# Fitting a nanobody to a peptidase A2 domain protein

A phenylalanine sits on a short helix of the target, with three ring-bearing residues' worth of chemistry nearby in a histidine, a tryptophan and a proline, and with charged neighbours of both signs. The target is a peptidase A2 domain-containing protein from the Microgenomates group, possibly a single domain of it, and the binder is a 123-residue nanobody.

Target sequence: MKPIQLASPIKVWYKPLPRFPRISWPIIDIRLSHGNRSLPQPVLALVDSGASFSILHVEVAKFLGFDLKKLGKPQPIGISVSGSYRTWILPEPITVNIYGFSFEFNFSVIDNPGLIWPCILGEDSIFQAAKLDFQRFKGYFEIRFRQDRN

Starting nanobody: QVQLQESGGGLVQAGGSLRLSCAASERSDGLSFMGWFRQAPGREREFLAQILLIFGLAYYAESVKDRTTISRDNAKNTVYLEMNNLNADDTGIYFCAAEGKDSDSPGDEFDYWGQGTQVTVSS

All structures and binding effects here come from a prediction model, not from laboratory measurement. Numbering runs sequentially along each chain, without an antibody scheme.

That phenylalanine is the target's Phe63, initially touched by nanobody Phe33, Gln50, Leu52, Leu57 and Tyr59. Each round makes one swap in the current lead, the best nanobody so far.

## Round 1

What happens when CDR2's Leu52 changes to His?

Prediction: Affinity is expected to fall sharply. Leucine rests against target Glu59, Val60 and Phe63, whereas the histidine variant has no reliable placement. A polar ring probably suits this largely greasy spot poorly.

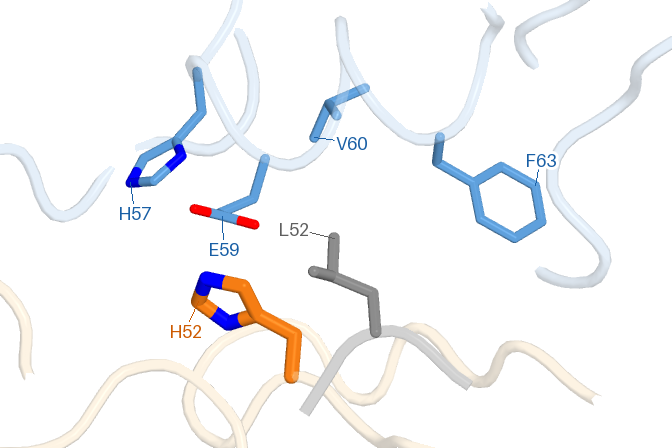
Leu52 to His near target Glu59, Val60 and Phe63, with the old side chain gray, the new one orange and target residues blue. Throughout, dashed lines are the polar contacts of just the one model drawn; only those that persist from model to model count as bonds in the text.

## Round 2

How does Phe55 to Val fare, also in CDR2?

Prediction: The nanobody is far less likely to bind, by the model. The ring lies against target His57, Val60 and Pro118; with valine, the complex becomes uncertain. Valine is hydrophobic too, but may be too short to span them.

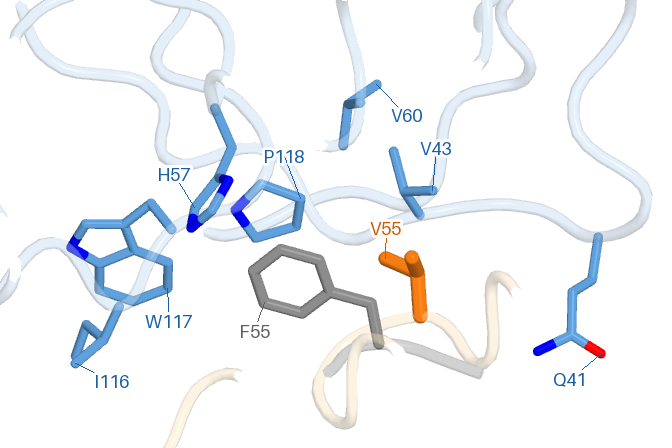
Phe55 to Val beside target His57, Val60, Trp117 and Pro118.

## Round 3

What does Ser105 to Glu do in CDR3?

Prediction: Predicted affinity decreases greatly. Serine only grazes target Lys62, yet glutamate leaves the model without a dependable arrangement. So faint a contact does not explain the loss.

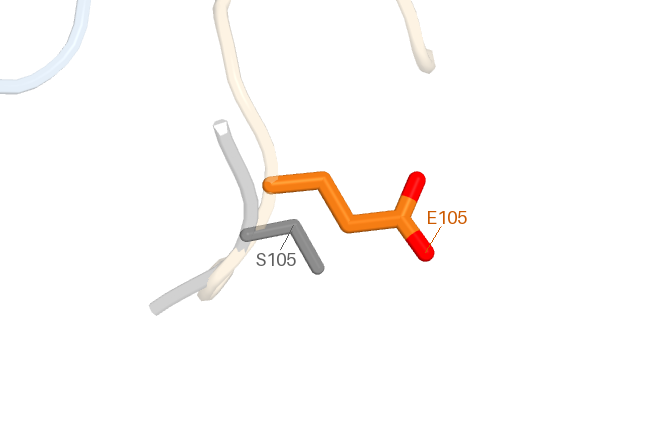
Ser105 to Glu, with no target residue close enough to draw.

## Round 4

What follows from Ala58 to Ser in CDR2?

Prediction: The modelled interface improves. Alanine merely brushes target Pro40, Gln41 and Phe63, while serine hydrogen-bonds to Gln41 through both backbone and side chain. A small hydroxyl seems well matched to that amide. In CDR3, Asp104 gains a backbone bond to target Leu68, and Pro106 meets target Asp67. Ser58 joins the current lead.

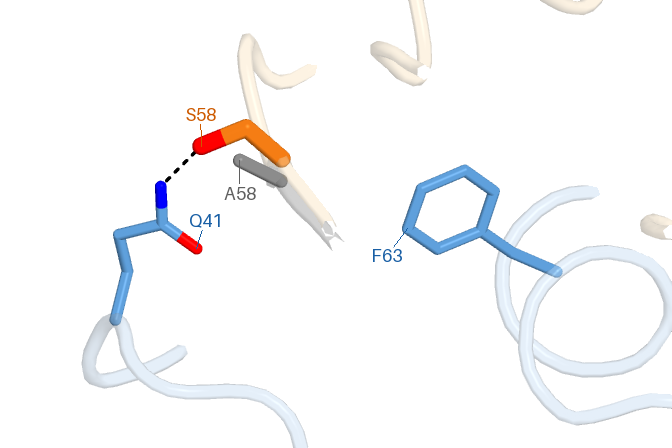
Ala58 to Ser beside target Gln41 and Phe63.

## Round 5

What is the effect of Gly107 to Ala in CDR3?

Prediction: Predicted affinity is about unchanged. Glycine's backbone bond to target Lys62 gives way to alanine's contact with Phe63, and Asp104 loses its bond to target Leu68. The gain may offset the losses, and the current lead keeps glycine.

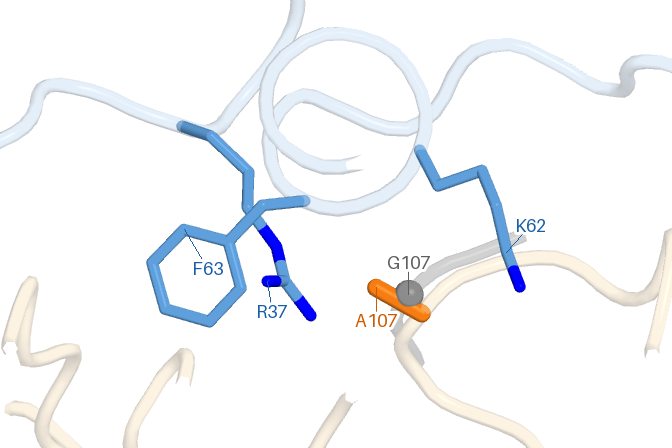
Gly107 to Ala near target Arg37, Lys62 and Phe63.

## Round 6

How does the model respond to Ser105 to Tyr?

Prediction: The modelled interaction gets much weaker. Serine's light touch on target Lys62 is replaced by no trustworthy pose. Glutamate and tyrosine are both larger than serine, so the loop may need a small residue here, though the contacts cannot confirm it.

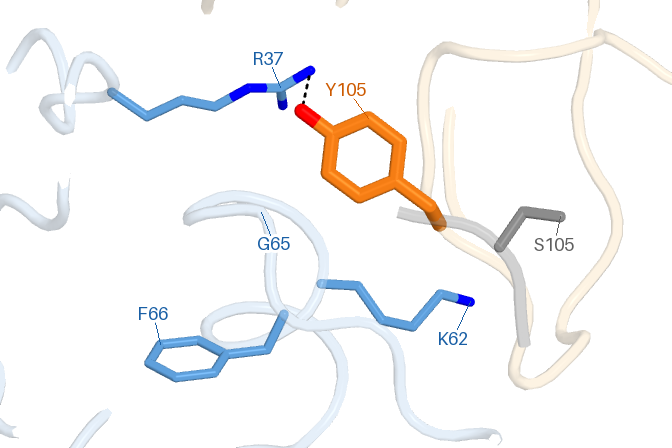
Ser105 to Tyr near target Arg37, Lys62, Gly65 and Phe66.

## Round 7

Moving to CDR1, what comes of Ser32 to His?

Prediction: This swap is expected to reduce affinity severely. Serine hydrogen-bonds to target Glu59, and the histidine variant cannot be placed with confidence. The ring may not fit where a compact hydroxyl does.

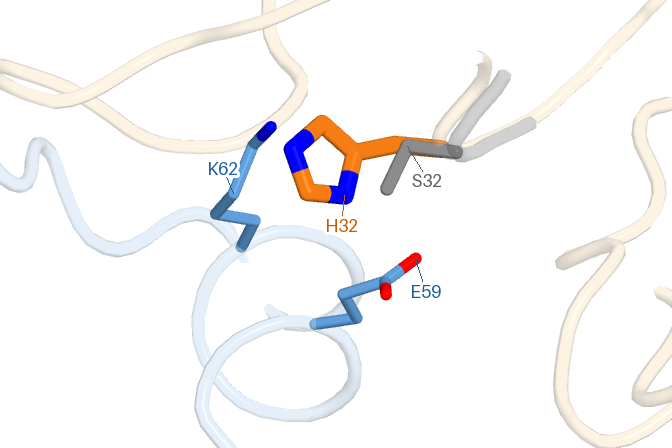
Ser32 to His, laid onto the earlier design's pose, beside target Glu59 and Lys62.

## Round 8

And what about Ser32 to Gly?

Prediction: Again, the nanobody is much less likely to bind, by the model. Glycine lacks the hydroxyl that meets target Glu59, and no convincing complex emerges. Bulk alone cannot explain both swaps, which suggests that serine's size and polarity matter together.

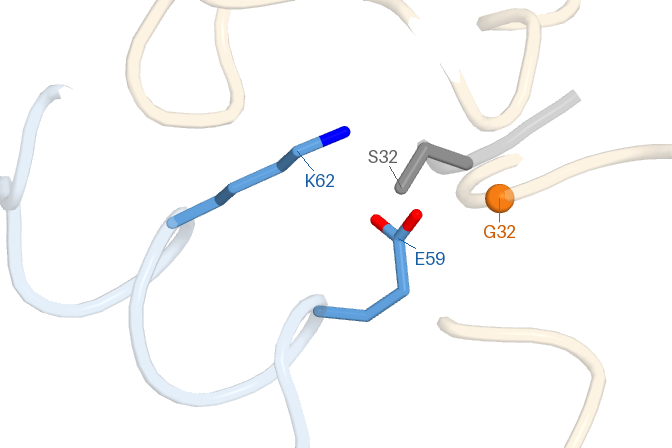
Ser32 to Gly beside target Glu59 and Lys62.

## Round 9

What does Ile54 to Lys bring to CDR2?

Prediction: The swap is expected to enhance affinity. Isoleucine skims target His57 and Glu59, whereas lysine hydrogen-bonds to the backbone of target Leu115, plausibly thanks to its reach and terminal amine.

Elsewhere, nanobody Ser32 and Phe33 settle against target Glu59 as nanobody Lys101 leaves it. Asp104 exchanges contact with target Lys69 for a salt bridge to Arg86. The current lead now carries Lys54 and Ser58.

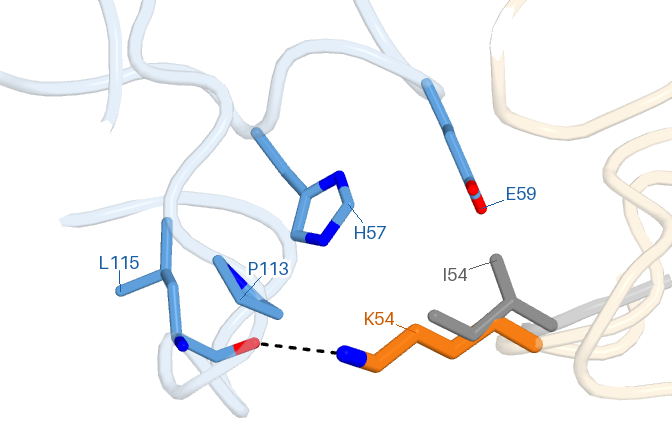
Ile54 to Lys near target His57, Glu59, Pro113 and Leu115.

## Round 10

Where does Phe33 to Ser, in CDR1, take the design?

Prediction: The modelled interface deteriorates markedly. Phenylalanine covers target Glu59, Lys62 and Phe63, while serine holds no lasting contact. Nanobody Gln50, Phe55 and Leu57 also lose target Arg37, Val60 and Phe63, respectively, so the ring appears to support the wider interface.

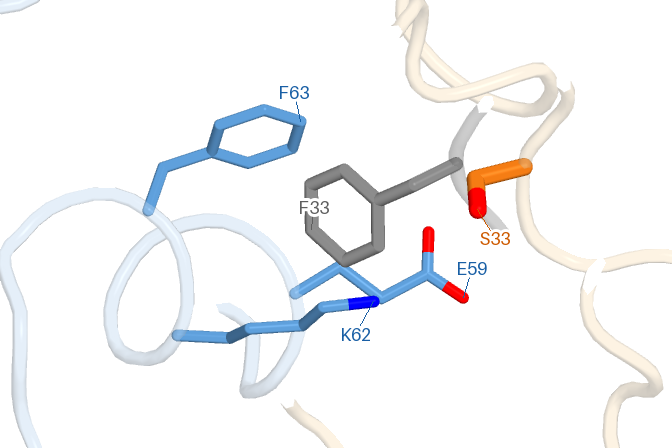
Phe33 to Ser facing target Glu59, Lys62 and Phe63.

## Round 11

What does an added hydroxyl do in Phe55 to Tyr?

Prediction: Predicted affinity decreases steeply. Tyrosine keeps target His57, Val60, Trp117 and Pro118, drops Ile116, and hydrogen-bonds to the Leu115 backbone. Despite new contacts from nanobody Lys54 and Asp104, Phe33 loses target Glu59, Leu57 loses Phe63, and Tyr59 loses Arg37. Accommodating the hydroxyl may shift the binder. Taken with valine, this points to a close fit for phenylalanine.

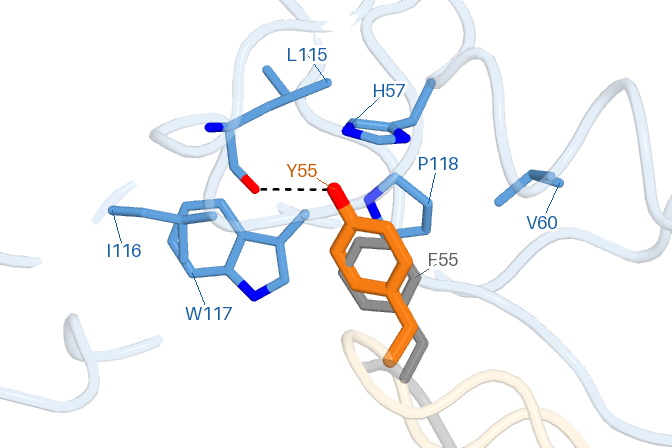
Phe55 to Tyr among target His57, Val60, Leu115, Ile116, Trp117 and Pro118.

## Round 12

How does Phe33 to Gly turn out?

Prediction: The modelled interaction gets far weaker. Glycine retains no stable hold on target Glu59, Lys62 or Phe63. Nanobody Lys54 picks up target His57, but the same neighbouring contacts vanish as with serine, implicating the missing ring in both cases.

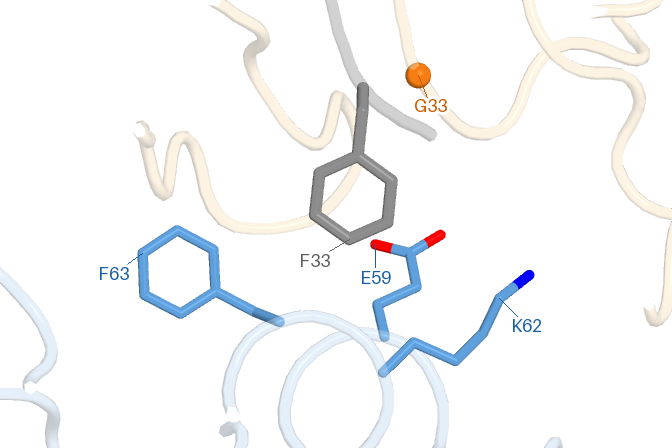
Phe33 to Gly facing target Glu59, Lys62 and Phe63.

## Round 13

What results from Leu52 to Ser?

Prediction: A large drop in affinity is expected. Leucine now lies against target Glu59 and Val60; serine touches and hydrogen-bonds to Glu59 but gives up Val60. The backbones of nanobody Lys54 and Phe55 also bond to Glu59, yet Phe55 loses target Val60, Ser32 loses Glu59, and Gln50 loses Arg37. Extra hydrogen bonds apparently cannot replace the hydrophobic fit.

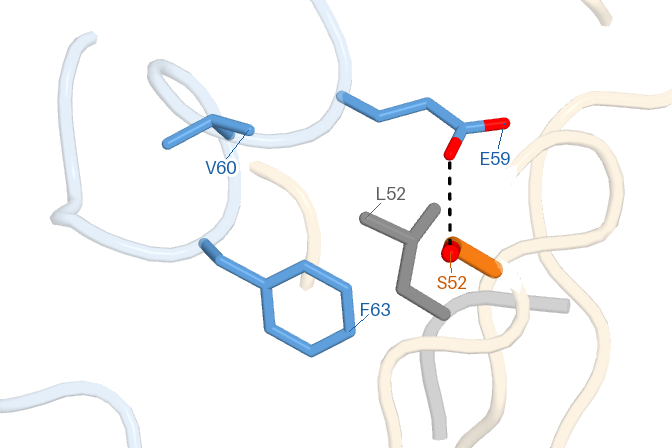
Leu52 to Ser near target Glu59, Val60 and Phe63.

## Round 14

And how does Leu52 to Glu compare?

Prediction: Predicted affinity decreases, though less drastically. Glutamate loses target Val60 and sets a negative charge beside Glu59, from which nanobody Ser32 and Phe33 withdraw. Repulsion probably contributes, but all three replacements share a loss of leucine's nonpolar shape.

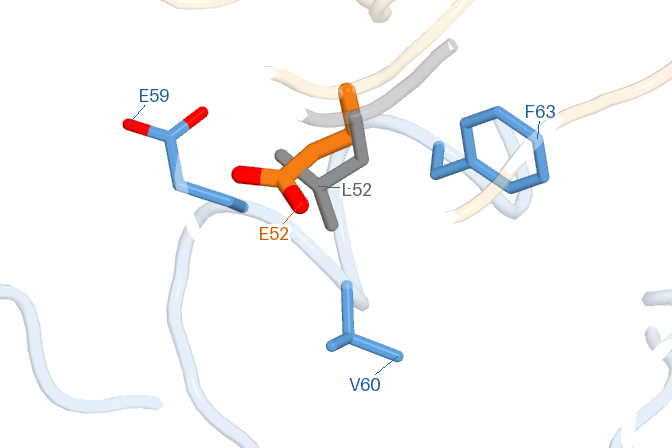
Leu52 to Glu near target Glu59, Val60 and Phe63.

## Round 15

What happens with Pro106 to Ser in CDR3?

Prediction: The modelled interface deteriorates substantially. Proline nestles against target Gly65, Phe66 and Asp67, while serine only brushes Lys62 and Phe66. Nanobody Asp104 regains target Lys69 but loses its Leu68 bond, Gln50 loses Arg37, and Phe55 loses Ile116. Proline probably both supplies surface and stiffens the loop.

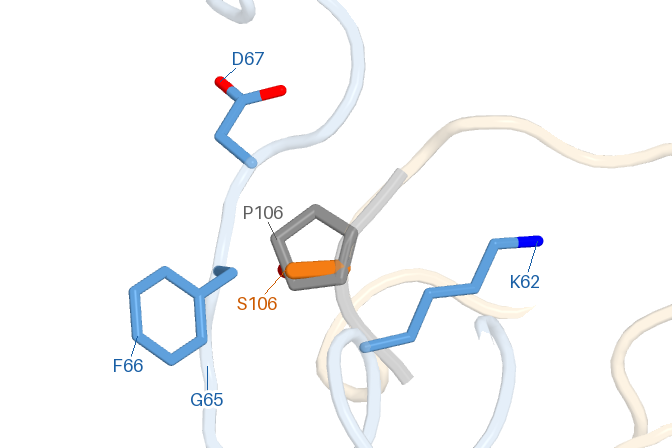
Pro106 to Ser near target Lys62, Gly65, Phe66 and Asp67.

## The resulting design

The best design combines Ala58 to Ser with Ile54 to Lys. It is far more likely to bind than the starting nanobody, by the model, although confidence in its interface is only moderate.

Final nanobody: QVQLQESGGGLVQAGGSLRLSCAASERSDGLSFMGWFRQAPGREREFLAQILLKFGLSYYAESVKDRTTISRDNAKNTVYLEMNNLNADDTGIYFCAAEGKDSDSPGDEFDYWGQGTQVTVSS

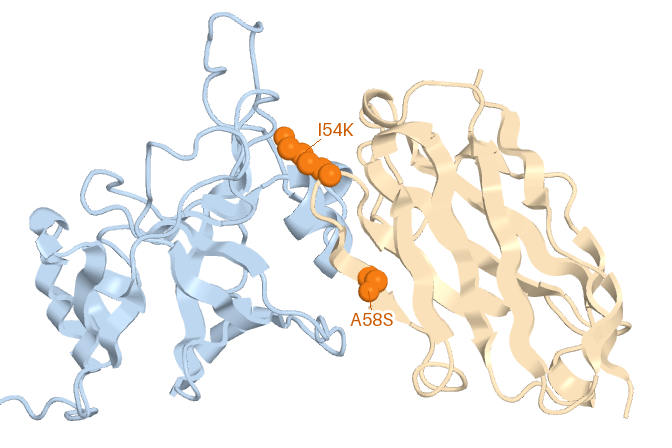
The whole final complex, with the target pale blue, the binder pale orange and the changed side chains as orange spheres.

## What does this target want?

The predictions favor a closely fitted hydrophobic centre: nanobody Phe33 over target Lys62 and Phe63, Leu52 against Val60, and Phe55 along His57 and Ile116 to Pro118. Pro106 suits the target loop from Gly65 to Asp67.

Around that centre, they favor polar side chains with the reach to meet a partner: nanobody Ser58 at target Gln41, and Lys54 at the Leu115 backbone. Positions 32 and 105 prefer serine among the residues tried, and 107 tolerates glycine or alanine. Nanobody Glu99, Asp104 and Asp108 form modelled salt bridges with target Lys62, Arg86 and Arg37, though no swap tests them.

The predictions argue against shrinking either phenylalanine, adding a hydroxyl at 55, making 52 polar or acidic, enlarging 105, or giving up the proline. Here a new hydrogen bond is favored only when the hydrophobic centre stays seated.